Client: The target is a zeta toxin family protein from Bacillus atrophaeus.

Target sequence: MPKYYTGFKIKSKGYFVTLIIVDVPIEIAKERNKVRYMKTGRMVPESILMKTHQAIPSSYLALKDYVDEYYLYDTRNGKPVLIAEKNQENGEIIHESELLEEFLKKMN

Starting binder: MSFYLDPELLEIAEKINEDGNVILIFVPSKPFTKEQIERIIEEYREESDPPDSPIFIVIFRKKEE

All structures and binding outcomes here are computed, not measured.

Give a verdict on the binder mutations p.Asp6Glu, p.Glu8Asp and p.Ile41Leu: tighter, looser or the same binding?

Consultant: Looser, by prediction. Leu41 still rests against target Val22, Tyr73 and Pro80, but binder Glu38 loses its hydrogen bond to that tyrosine. Leucine's different branching may disturb how the binder's helix sits.

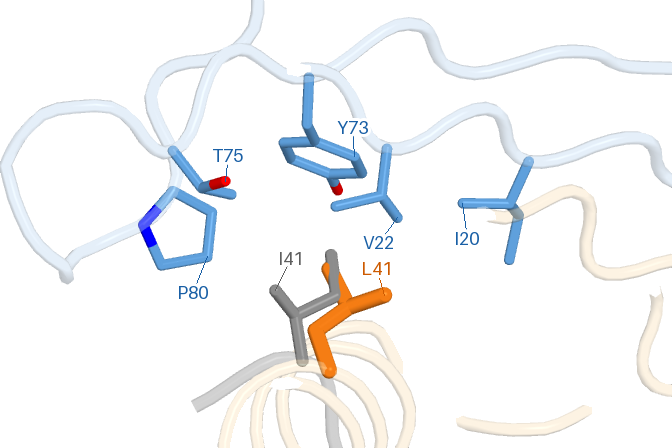
p.Ile41Leu near target Val22, Tyr73 and Pro80, with the old side chain gray, the new orange and target residues blue. Throughout, dashed lines are the polar contacts of just the one model drawn; a bond that most other predictions lack is treated as absent in the text.

Client: Do p.Ile16Leu, p.Ile37Leu and p.Asp52Lys make binding less effective?

Consultant: Yes, less effective as modelled. The leucines give up target Leu63 and Tyr73, respectively. Loop residue Lys52 puts a positive charge beside target Arg36, which probably repels it.

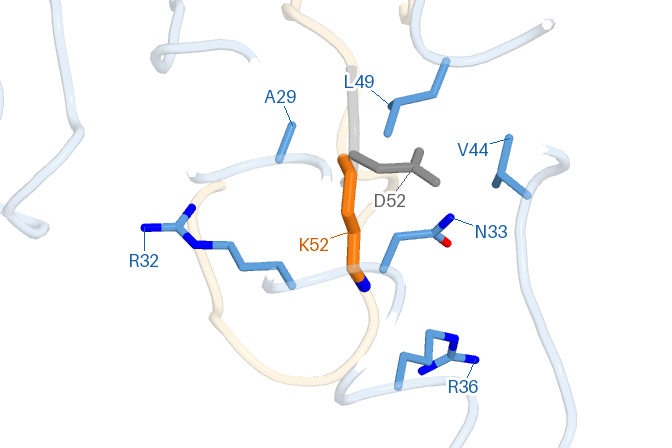
p.Asp52Lys near target Arg32, Asn33 and Arg36.

Client: Pick the word for binding with p.Glu8Asp, p.Phe56Ile and p.Arg61Pro: stronger or weaker?

Consultant: Neither; it is predicted to be about equal. Asp8 gains a salt bridge to target Lys13, while the smaller side chain at binder position 56 loses target Ile21 and Ser59. Pro61 keeps the backbone bond to target Phe16. The starting binder remains the best design so far.

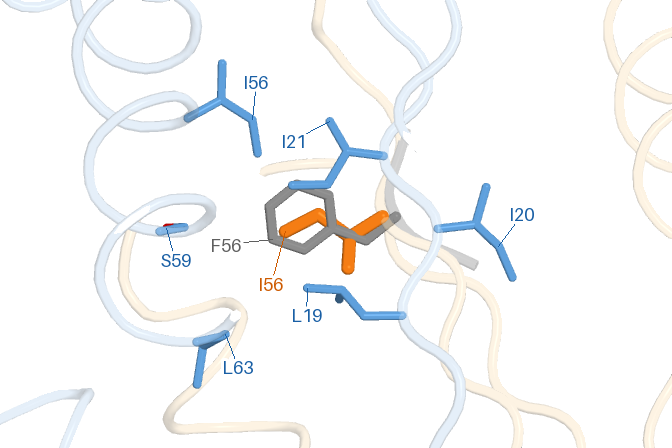
p.Phe56Ile near target Ile21, Ile56 and Ser59.

Client: Tell me what p.Lys15Leu, p.Ile37Tyr and p.Ile41Leu do to affinity.

Consultant: They lower predicted affinity. On the binder's helix, Tyr37 keeps target Ile20 but loses Tyr71 and Tyr73, and binder Lys34 loses its salt bridge to target Glu85. The helix seems to fit less closely.

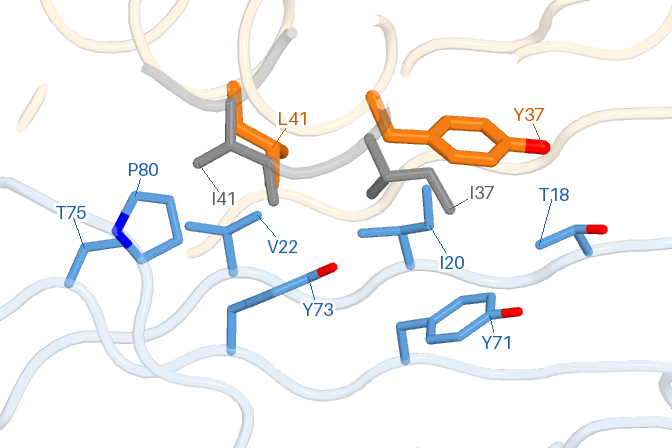
p.Ile41Leu and p.Ile37Tyr near target Ile20, Tyr71 and Tyr73.

Client: Your verdict on p.Glu8Arg, p.Leu9Ala and p.Pro54Met: tighter, looser or the same?

Consultant: Looser, in the model. Arg8 gains a salt bridge to target Asp68, but Ala9 no longer reaches target Tyr15. Met54 lacks proline's steady packing against target His53 and Ile56, and the binder shifts.

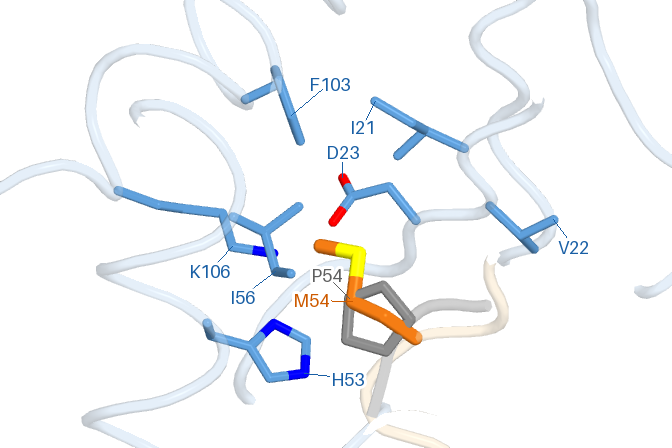
p.Pro54Met near target Val22, His53 and Ile56.

Client: Do p.Ile12Asp, p.Ser53Val and p.Phe56Ile render the binder less effective?

Consultant: No, it is predicted to bind more effectively, and becomes the best design so far. Asp12 gives up target Phe8, Ile10 and Lys11, but Val53 settles against target Thr52, whose backbone also hydrogen-bonds to binder Asn21. These gains may outweigh the loss, though no mutation is isolated.

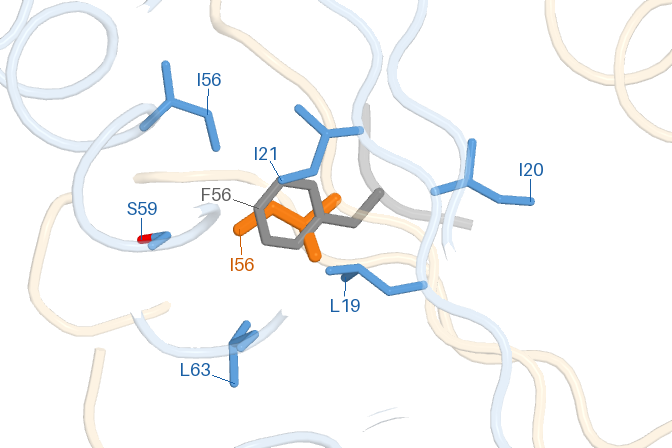
p.Phe56Ile near target Ile21, Ile56 and Ser59.

Client: Stronger or weaker on adding p.Asp49Gly, p.Pro54Glu and p.Ile59Leu?

Consultant: Far weaker, as computed. Gly49 removes a loop's salt bridge to target Arg36, Glu54 loses target Thr52 and His53, and the binder moves. Leu59 preserves backbone pairing with target Thr18, making it a less likely cause.

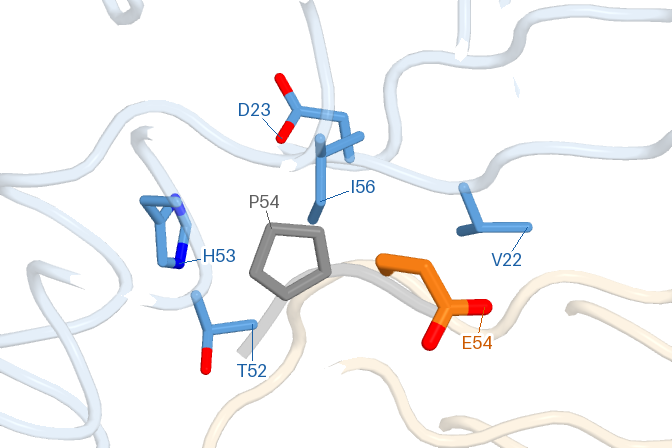
p.Pro54Glu near target Thr52, His53 and Ile56.

Client: What do p.Ile37Phe and p.Asp52Asn do to affinity?

Consultant: They are expected to lower it. Phe37 touches target Ile20 as isoleucine does. Asn52 loses target Ala29 and removes a negative charge beside target Arg32, which may weaken the loop's attraction.

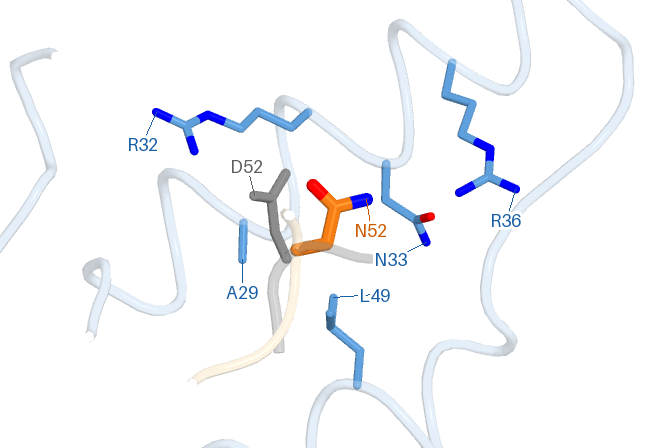
p.Asp52Asn near target Ala29, Arg32 and Arg36.

Client: Give a verdict on p.Asn21Ile and p.Pro51Asp: tighter, looser or the same?

Consultant: Tighter, by prediction, so both join the best design so far. Binder Ile21 sacrifices the hydrogen bond to target Thr52 but still lies against it, and adds target Tyr5. Asp51 trades target Val44 for a backbone hydrogen bond to target Arg32, where its negative charge plausibly helps. Binder Met1 also gains backbone pairing with target Tyr4 and Thr6.

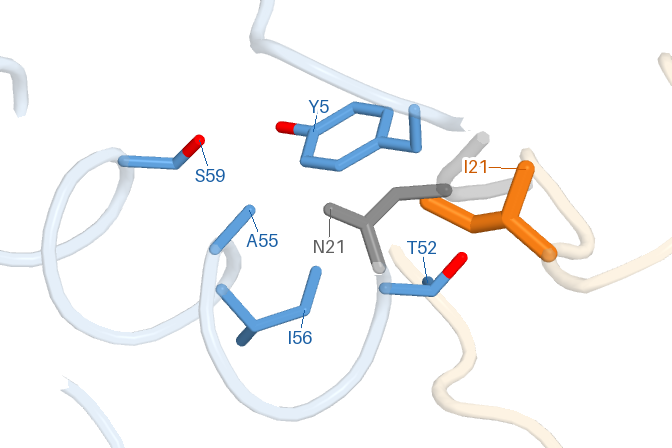
p.Asn21Ile near target Tyr5, Thr52 and Ile56.

Client: Do p.Tyr4Phe and p.Leu5Glu make binding less effective?

Consultant: Yes, less effective in the prediction. Both positions on the binder's first strand lose hold: Tyr4's packing against target Lys9 and Lys11 disappears, as do binder Leu5's backbone bonds to those lysines and its contact with target Phe8. A charged glutamate probably suits that aromatic neighbour poorly.

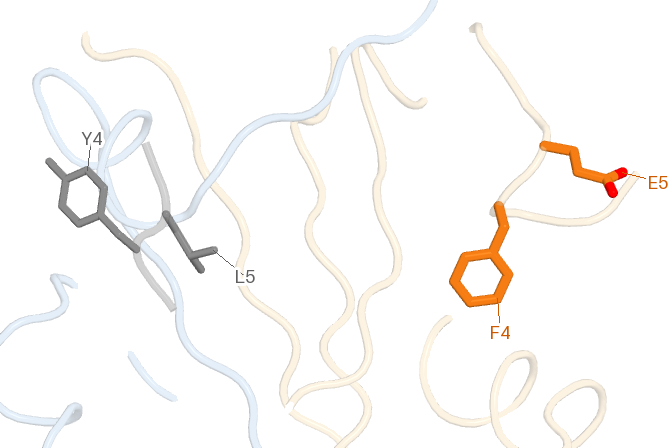
p.Leu5Glu and p.Tyr4Phe, with the old binder overlaid on the new pose and no target residue near enough to draw.

Client: Which fits p.Asp49Ser, p.Ile57Gln and p.Phe60Trp: stronger or weaker?

Consultant: Far weaker, as modelled. The binder cannot be placed reliably, so its new contacts are unknown. The original residues supply a salt bridge to target Arg36 and hydrophobic contact with target Ile20, Ile10, Tyr15 and Val17; disturbing any could matter.

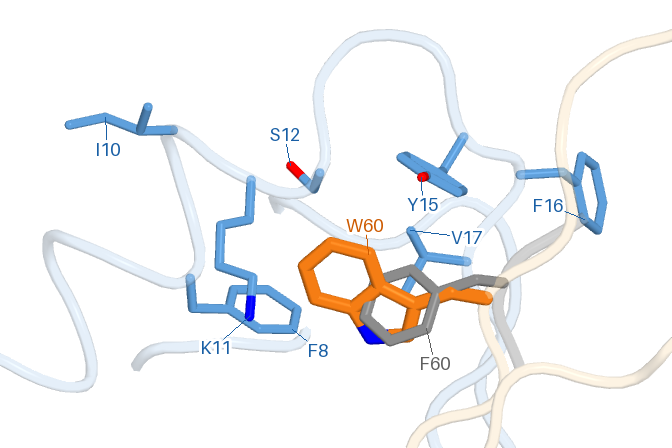
p.Phe60Trp with target Ile10, Tyr15 and Val17.

Client: Tell me how p.Ser2Pro and p.Val58Ile affect affinity.

Consultant: They lower computed affinity. Ile58 retains target Phe8, but Pro2 loses serine's hydrogen bond to target Gly7, and binder Met1 comes unpaired. Proline's rigidity and lack of a hydrogen-bond donor may be responsible.

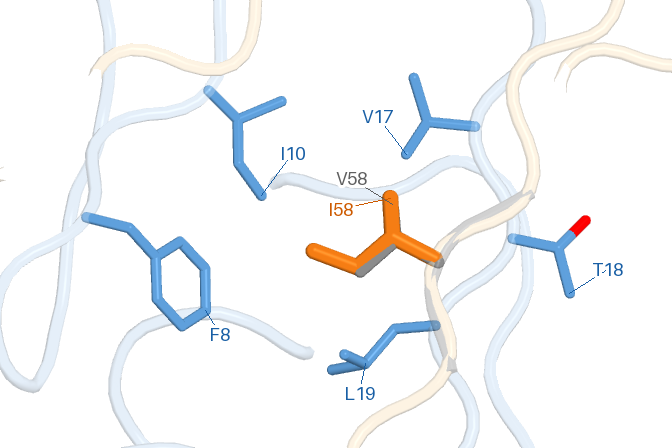
p.Val58Ile near target Phe8, Ile10 and Val17.

Client: Tighter, looser or the same with p.Met1Pro, p.Leu5Glu and p.Glu42Leu?

Consultant: Looser, the model suggests. Leu42 keeps target Pro80, but Pro1 and Glu5 lose their backbone bonds to target Tyr4, Thr6, Lys9 and Lys11. That again points to the binder's N-terminal pairing.

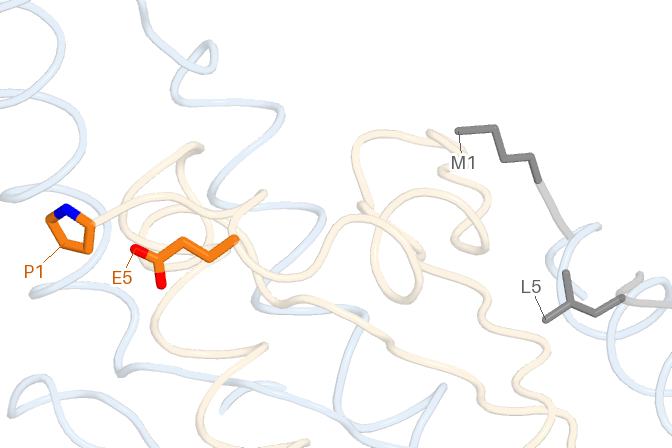
p.Met1Pro and p.Leu5Glu, with the old binder overlaid on the new pose and no target residue near enough to draw.

Client: Do p.Val27Leu, p.Glu38Gln and p.Lys63His render the binder less effective?

Consultant: No; it is predicted to be about equally effective, and none is kept. Gln38 loses the hydrogen bond to target Tyr73. His63 stays paired with target Gly14 and adds bonds to the backbone of target Tyr15 and Phe16, perhaps compensating.

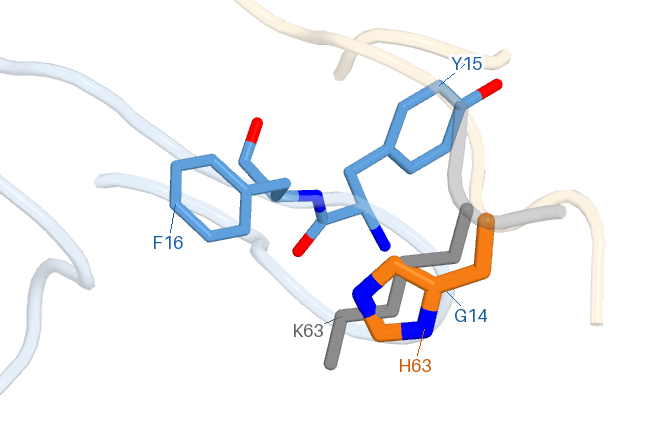
p.Lys63His near target Gly14, Tyr15 and Phe16.

Client: Pick the word for p.Val53Arg and p.Lys63Glu: stronger or weaker?

Consultant: Weaker, by prediction. Arg53 replaces a scarcely engaged valine with a positive charge near target Arg36, echoing the p.Asp52Lys trial. Glu63 also loses backbone pairing with target Gly14, so either could contribute.

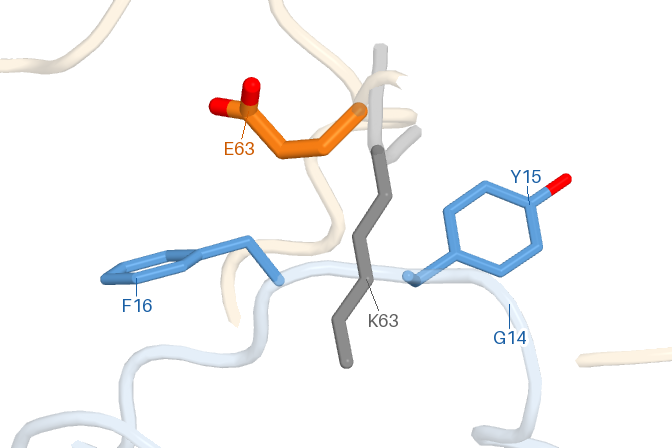
p.Lys63Glu near target Gly14, Tyr15 and Phe16.

Client: What do p.Leu5Glu, p.Asp52Asn and p.Arg61Pro do to affinity?

Consultant: They lower predicted affinity sharply. Glu5 loses its strand pairing, neutral Asn52 loses the salt bridge to target Arg36, and Pro61 loses the backbone bond to target Phe16. Proline keeps that bond in an earlier trial, so its effect seems to depend on context.

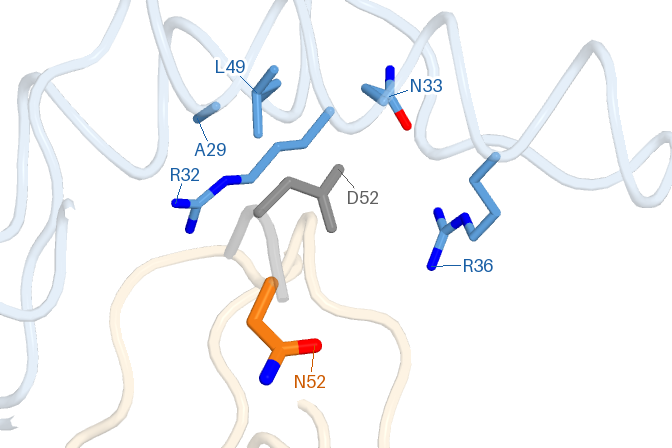
p.Asp52Asn near target Arg32, Asn33 and Arg36.

Client: Your verdict on p.Ile37Phe, p.Pro50Gln and p.Pro54Glu: tighter, looser or the same?

Consultant: Tighter, as modelled, and all are kept. Phe37 adds target Tyr73 to its contacts with Ile20 and Tyr71, while Gln50 lets go of target Arg36. Glu54 gains a salt bridge to target Lys106 and a hydrogen bond to target Val24's backbone, despite the like charge of target Asp23 nearby. Both Phe37 and Glu54 also appear in unsuccessful trials, so the credit belongs to this combination.

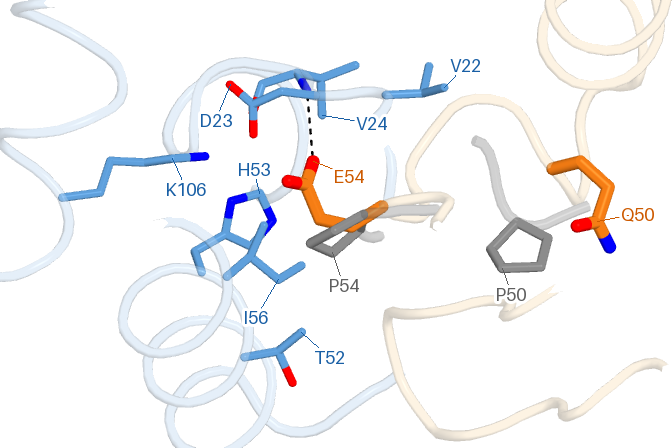
p.Pro54Glu and p.Pro50Gln with target Asp23, Val24 and Lys106.

Client: Which design is best overall?

Consultant: The one carrying p.Ile12Asp, p.Asn21Ile, p.Ile37Phe, p.Pro50Gln, p.Pro51Asp, p.Ser53Val, p.Pro54Glu and p.Phe56Ile. Its predicted binding is far better than the start's, with a confidently modelled interface.

Final binder: MSFYLDPELLEDAEKINEDGIVILIFVPSKPFTKEQFERIIEEYREESDQDDVEIIIVIFRKKEE

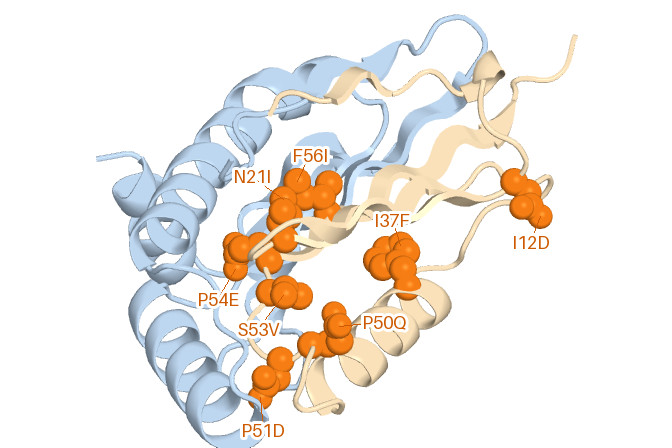
The final complex, with the target pale blue, the binder pale orange and side chains that differ from the start as orange spheres.

Client: What does this target want from a binder?

Consultant: The predictions favor backbone pairing along two stretches. Binder positions 55, 57, 59, 61 and 63 follow the target from Val22 to Gly14, and binder positions 1, 3 and 5 follow it from Tyr4 to Lys11. Hydrophobic side chains accompany this: binder Leu5, Ile56 and Val58 on target Phe8, binder Ile57 on target Ile20, and binder Phe60 on target Ile10, Tyr15 and Val17.

They also favor nonpolar binder residues at 21, against target Tyr5, and at 37 and 41, around target Tyr73. Acidic residues suit binder positions 51 and 52, near target Arg32 and Arg36, and 54 when it reaches target Lys106.

With the caution that every trial combines mutations, the predictions argue against positive charge at binder positions 52 and 53, losing Asp49, leucine at 41, glutamate at 5, and proline at 1 or 2.